The target is a signal transduction histidine kinase dimerisation/phosphoacceptor domain-containing protein from Holophagaceae.

Target sequence: MSPGSLRRIQARWRSRPGAQALAEARAEHHRTLRKLAHDLRNPLNSILLMAQLLEETAGSPDVARIAGRIQKQCLEMNGMVDKALESAPE

Starting binder sequence: SQEEEFAKIFSKFLKALYELRIAFKKAVDPEYGSKIFDSIENKLENIAKKNPQFAPLVKEYFEMVEEEEEEEEEEEEEEEE

Predicted complex (target, then binder):
Amino acid sequence: MSPGSLRRIQARWRSRPGAQALAEARAEHHRTLRKLAHDLRNPLNSILLMAQLLEETAGSPDVARIAGRIQKQCLEMNGMVDKALESAPE
Amino acid sequence: SQEEEFAKIFSKFLKALYELRIAFKKAVDPEYGSKIFDSIENKLENIAKKNPQFAPLVKEYFEMVEEEEEEEEEEEEEEEE
């Protein structure tokens, strides 16, 4: 992956219309957030397993390092989901 | 707010999924894990249907995947010529 490609991906990610969609979604009911969290856990665990598998089979230290970072991100996201559900009183 | 926190989680998830996809293609047999990627991506489509407020994020993920695939096809065709 070239440095220029990474910068374009990051710039595209920052300028995405998702922030506008999220502002509109603030009027949405908290119940849908609980359902979203439930629907996210399975794909999160799948990514964690795949990153573990990639780290074990990678022939390159750079790939293994990326896989390790993704594993940490998945663990952090699981914790963030748990915390977000805790702050939903209903 | 909870919506903002879930937006951060979902954006982080999509970024991690894309990085993982790229890493698999570059470092490992492209067939390795392809069924799991397909399964996850099908779940993303269902999440977008159930949660329209996150549909733009899912659309952006698939657009990035398609652009990356188109770039690979162009490079392969150039090598054959």

All structures and effects described here are predicted by a model, and none has been checked by experiment.

## Step 1: Positions 2 and 40

The binder changes from Q to P at position 2 and from I to V at position 40, and predicted affinity rises sharply. The model cannot place the starting design reliably, so there are no earlier contacts to compare. Now P2, at the start of helix 1, rests against target L33, while V40 in helix 2 grazes target P43, S46, I47 and M50. Both side chains are compact and nonpolar, which may suit this largely hydrophobic surface, but neither can be credited alone. The pair is carried forward as the baseline.

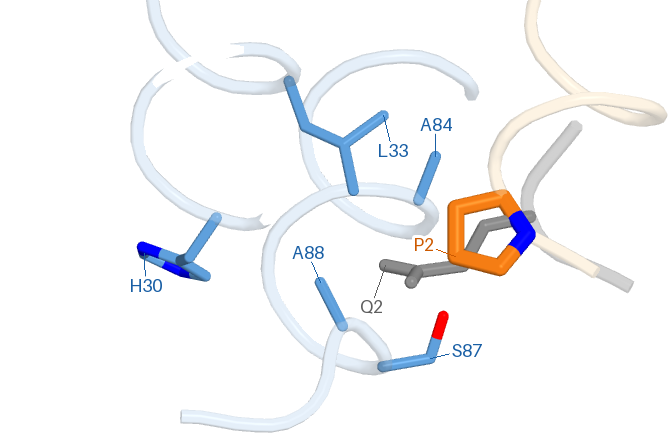
Q to P at binder position 2, with the old side chain in gray, the new one in orange, and target H30, L33, A84, S87 and A88 in blue. Each close-up shows one of several predicted models, with close polar atoms joined by dashes; the description keeps to bonds found in a majority of the models.

## Step 2: Position 36

With I to M at position 36, the design is a better predicted binder. This helix 2 residue lies against target M50 both before and after, so the contacts do not explain the gain. Unbranched, flexible methionine may simply fit its neighbor more comfortably. M36 joins the baseline.

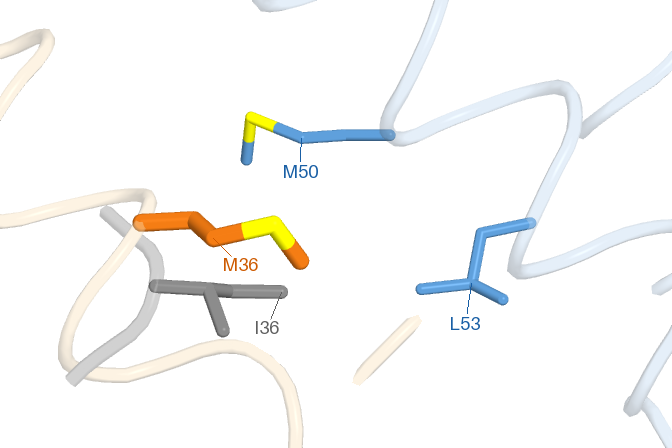
I to M at binder position 36, with target M50 and L53.

## Step 3: Positions 30 and 37

P to A at position 30, together with F to Q at position 37, ranks far lower. Loop position 30 makes no lasting target contact in either form. In helix 2, F37 presses against target M50, which the polar Q37 only brushes. Binder K12 also loses its salt bridge to target E76, and binder L20 and V40 lose their packing with target I47. Either mutation could contribute, and both are discarded.

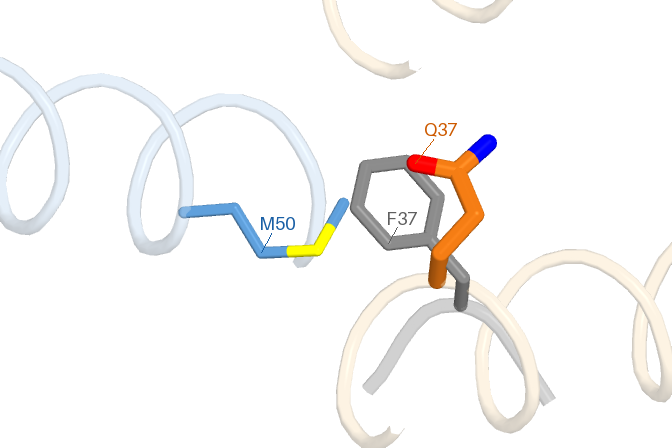
F to Q at binder position 37, with target M50.

## Step 4: Positions 3 and 6

Predicted affinity falls steeply with E to S at position 3 and F to L at position 6. In helix 1, E3 hydrogen-bonds to target H29, which the shorter serine hardly reaches. F6 fills a hydrophobic patch of target L33, L36, A37, V81, A84 and L85, whereas L6 holds only L33. Binder V40 also slips away from target I47. This step cannot apportion the damage, and the baseline stands.

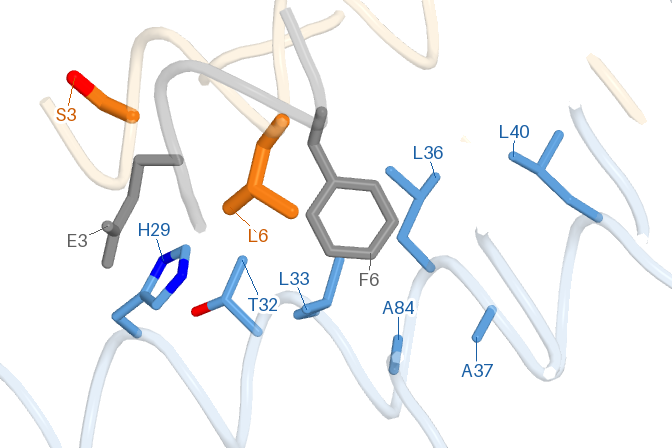
F to L at binder position 6 and E to S at position 3, with target residues including H29, L33, L36, A37 and A84.

## Step 5: Position 6

F to L at position 6, on its own, makes a much poorer predicted binder. Leucine retains target L33, L36, A37 and A84 but gives up V81 and L85. Binder P2 loses target A88, although binder E3 gains packing with target L33. This mutation alone is enough for a large loss, probably because leucine cannot span the patch as the broad aromatic ring does. F6 stays.

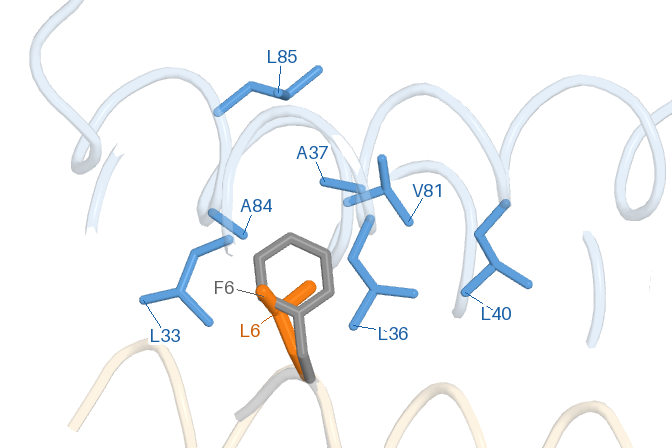
F to L at binder position 6, with target residues including L33, L36, V81 and L85.

## Step 6: Position 9

I to V at position 9 leaves the ranking about level. Both side chains reach from helix 1 to target M77, M80 and V81, so the extra carbon of isoleucine seems dispensable. The baseline keeps I9.

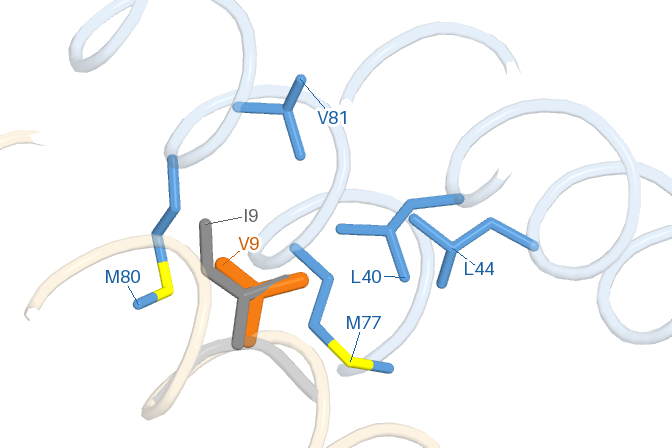
I to V at binder position 9, with target residues including M77, M80 and V81.

## Step 7: Position 26

After K to Y at position 26, predicted affinity is essentially unchanged. K26 in helix 1 skims target V63 and I66, while tyrosine sits more firmly against V63. Extra packing at this end of the interface apparently adds little, and the mutation is not kept.

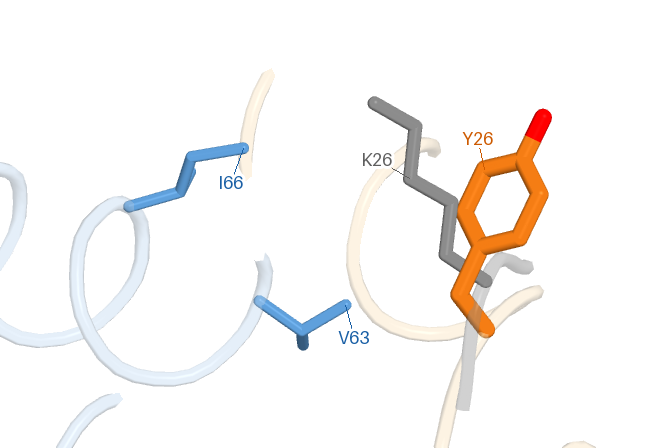
K to Y at binder position 26, with target V63 and I66.

## Step 8: Position 13

F to A at position 13 makes the design more likely to bind, by the model. F13 in helix 1 contacts target L40, P43, L44, I47 and M77, whereas alanine only lightly meets L44, I47 and M77. Elsewhere, binder F6 gains target L40, binder K12 gains target M80, and binder M36 gains target L53. The salt bridge from binder K12 to target E76 disappears, as does the packing of binder L20 with target I47.

The ring may have been crowding the interface, so that removing it lets other side chains settle. A residue with many contacts is not necessarily a good fit. A13 enters the baseline.

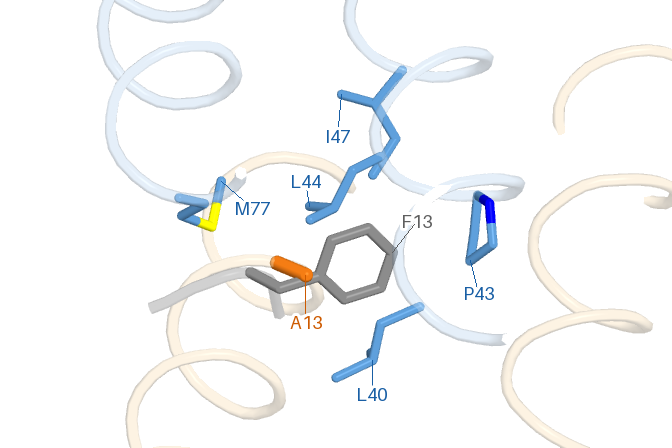
F to A at binder position 13, with target L40, P43, L44, I47 and M77.

## Step 9: Position 37

F to Q at position 37, now alone and on the new baseline, ranks lower. Glutamine still lies against target M50. Binder L17 and L20 even gain target M50 and I47, respectively, and binder V28 forms a backbone hydrogen bond with target T57. These contacts do not account for the decline, though a polar amide is plausibly a poorer partner for methionine than an aromatic ring. F37 is retained.

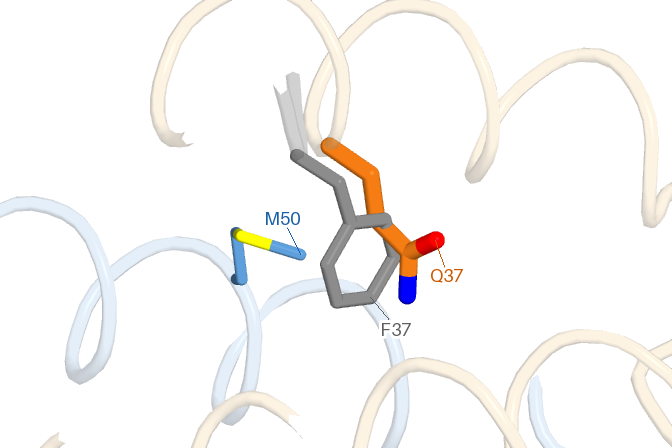
F to Q at binder position 37, beside target M50.

## Step 10: Position 75

E to L at position 75 makes no appreciable difference to predicted affinity. Neither form of this helix 3 residue engages the target consistently, so the added hydrophobic group has no partner there. The baseline is unchanged.

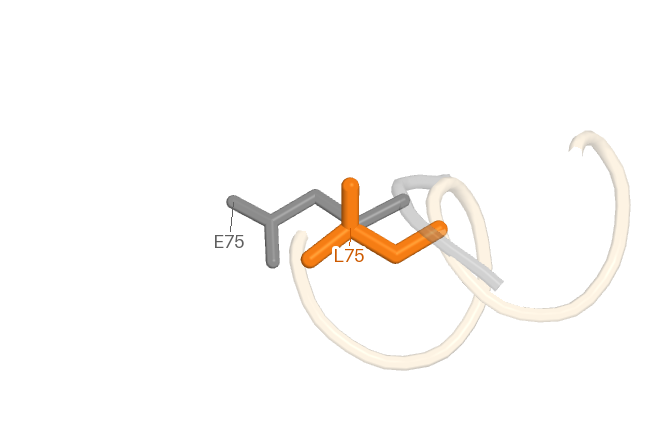
E to L at binder position 75, with no target residue near enough to draw.

## Step 11: Positions 9 and 51

Combining I to L at position 9 with N to F at position 51 leaves the design far less likely to bind, by the model. L9 keeps target M77 and M80 but loses V81. In a loop, N51 only grazes target L36, while F51 leans on both T32 and L36. Binder E19 and V40 gain target I70 and P43, respectively.

However, the start of helix 1 loosens: binder P2 loses target A88, E3 loses its hydrogen bond to target H29, and F6 loses target L40. Altered branching at position 9 or added bulk at position 51 could be responsible. Neither mutation is kept.

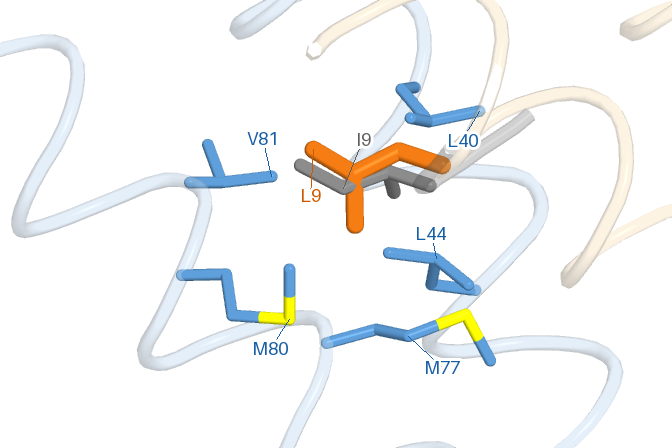
I to L at binder position 9, with target residues including M77, M80 and V81.

## Step 12: Positions 36 and 54

M to L at position 36 plus F to T at position 54 gives a poorer predicted binder. L36 of the binder keeps target M50 but loses L53. In helix 3, F54 covers target L36, whereas the small, polar threonine finds no stable partner. Binder I47 and K50 pick up target L36, and binder I9 gains target L40, but binder P2 loses target L33 and A88, and F6 loses target V81. Both mutations shorten a hydrophobic reach, so either may matter. Both are dropped.

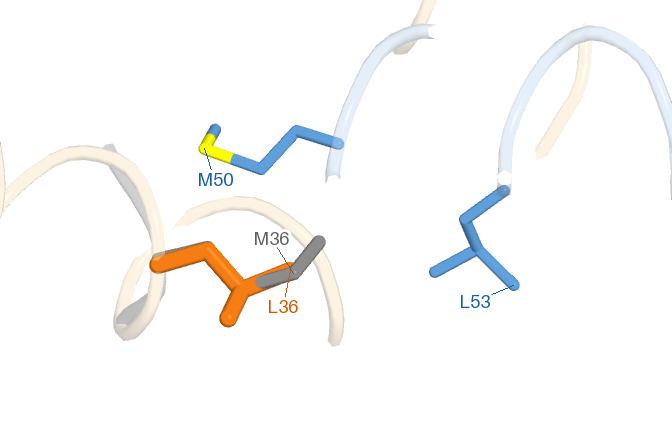
M to L at binder position 36, with target M50 and L53.

## Step 13: Position 12

The design ranks about the same with K to R at position 12. K12 in helix 1 lies along target M77 and M80. Arginine keeps M77 and trades M80 for a salt bridge with target E76, an exchange that appears to break even. K12 remains.

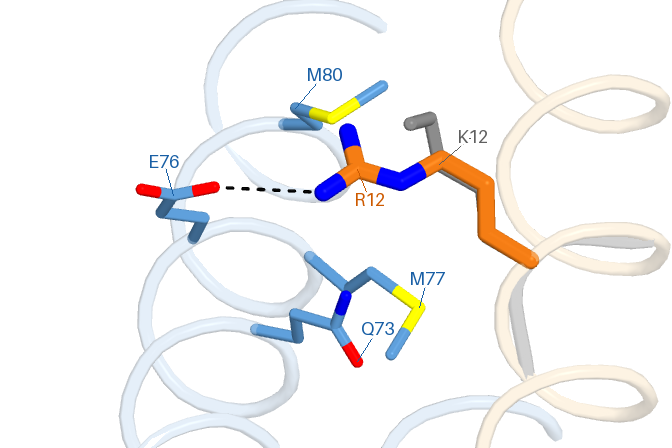
K to R at binder position 12, with target Q73, E76, M77 and M80.

## Step 14: Position 7

Predicted affinity holds steady with A to E at position 7. Although it belongs to helix 1, this position has no persistent target contact as either residue, which probably explains why a charge is tolerated. The baseline keeps A7.

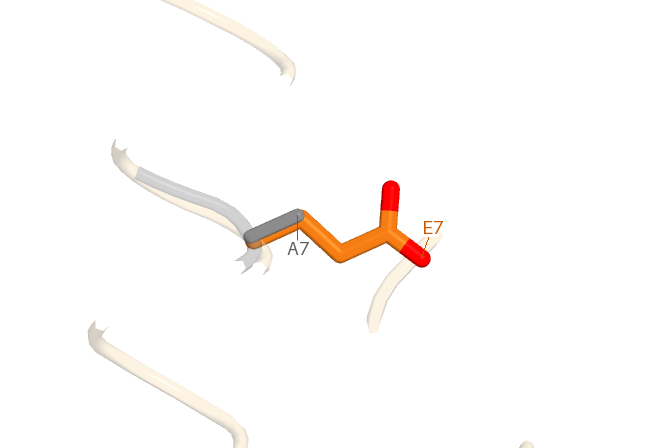
A to E at binder position 7, with no target residue close enough to show.

## Step 15: Position 32

Y to F at position 32 yields a comparable predicted binder. Either ring in helix 2 rests against target L53, suggesting that the tyrosine hydroxyl contributes little. The mutation is not adopted.

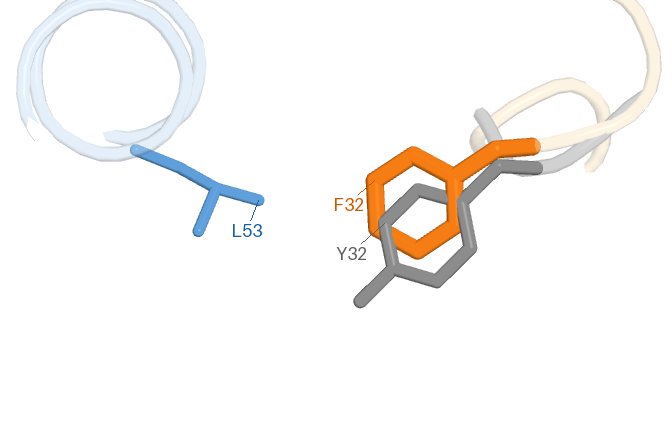
Y to F at binder position 32, with target L53.

## Step 16: Positions 5 and 29

With E to I at position 5 and D to L at position 29, the design is about as likely to bind, by the model. E5 in helix 1 brushes target M80 and A84, while I5 settles against A84. Loop residue D29 has no regular partner, and L29 just reaches target L54 and T57. These modest hydrophobic additions bring no net benefit together, and the baseline stands.

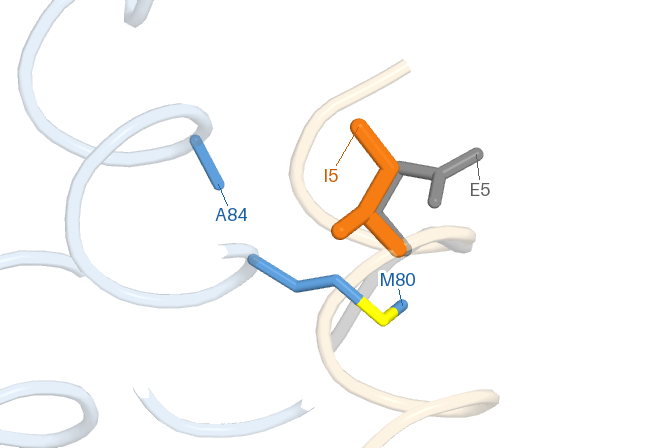
E to I at binder position 5, with target M80 and A84.

## Step 17: Position 13

A to V at position 13 barely moves the ranking. Valine turns alanine's light contacts with target L44 and M77 into firmer packing. Binder L20 and V40 gain target I47 and P43, respectively, while binder F6 loses target V81 and I9 loses target M77. The site seems to have room for either small residue, in contrast to phenylalanine. A13 stays.

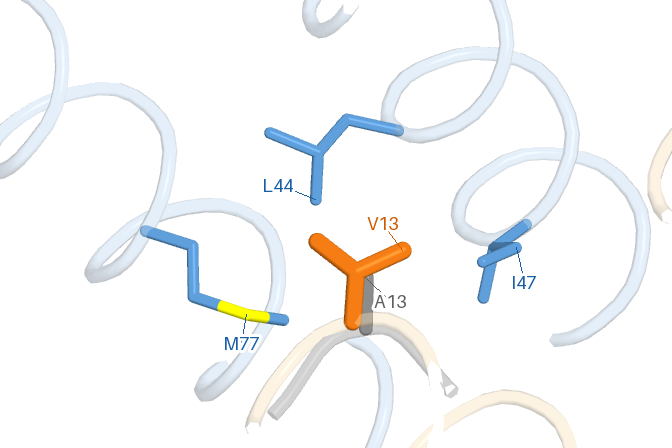
A to V at binder position 13, with target L44, I47 and M77.

## The resulting design

The best design is the baseline from step 8, carrying Q to P at position 2, F to A at position 13, I to M at position 36 and I to V at position 40. It ranks far higher than the start, and its interface is predicted with confidence.

Final binder sequence: SPEEEFAKIFSKALKALYELRIAFKKAVDPEYGSKMFDSVENKLENIAKKNPQFAPLVKEYFEMVEEEEEEEEEEEEEEEE

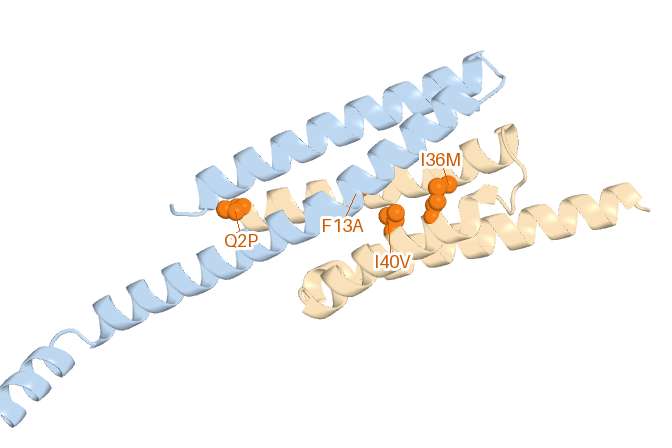
The whole final complex, with the target in pale blue, the binder in pale orange and side chains that differ from the start as orange spheres.

## What the predictions favor

The predictions favor a well-fitted hydrophobic face against the target's helices. Binder position 6 prefers phenylalanine to leucine for the patch around target L33, L36, A37, L40, V81 and A84. Position 9 accepts isoleucine or valine against target M77, M80 and V81, and position 13 does best small, as alanine or valine.

Around target M50 and L53, methionine is favored at binder position 36 and phenylalanine at 37, with either aromatic tested serving at 32. P2 and V40 are supported only as a pair. Binder F10, L17, L20, F24 and F54 extend the nonpolar surface, though none is tested alone. The same caution applies to the polar links: binder E3 with target H29, E19 with target R69, K43 with target N42 and S46, and K50 with target D39.

The changes to avoid, by the model, are shrinking F6 to leucine, crowding position 13 with a ring and putting polar glutamine at 37. Extra hydrophobic groups at the margins, or away from the target, bring no predicted gain.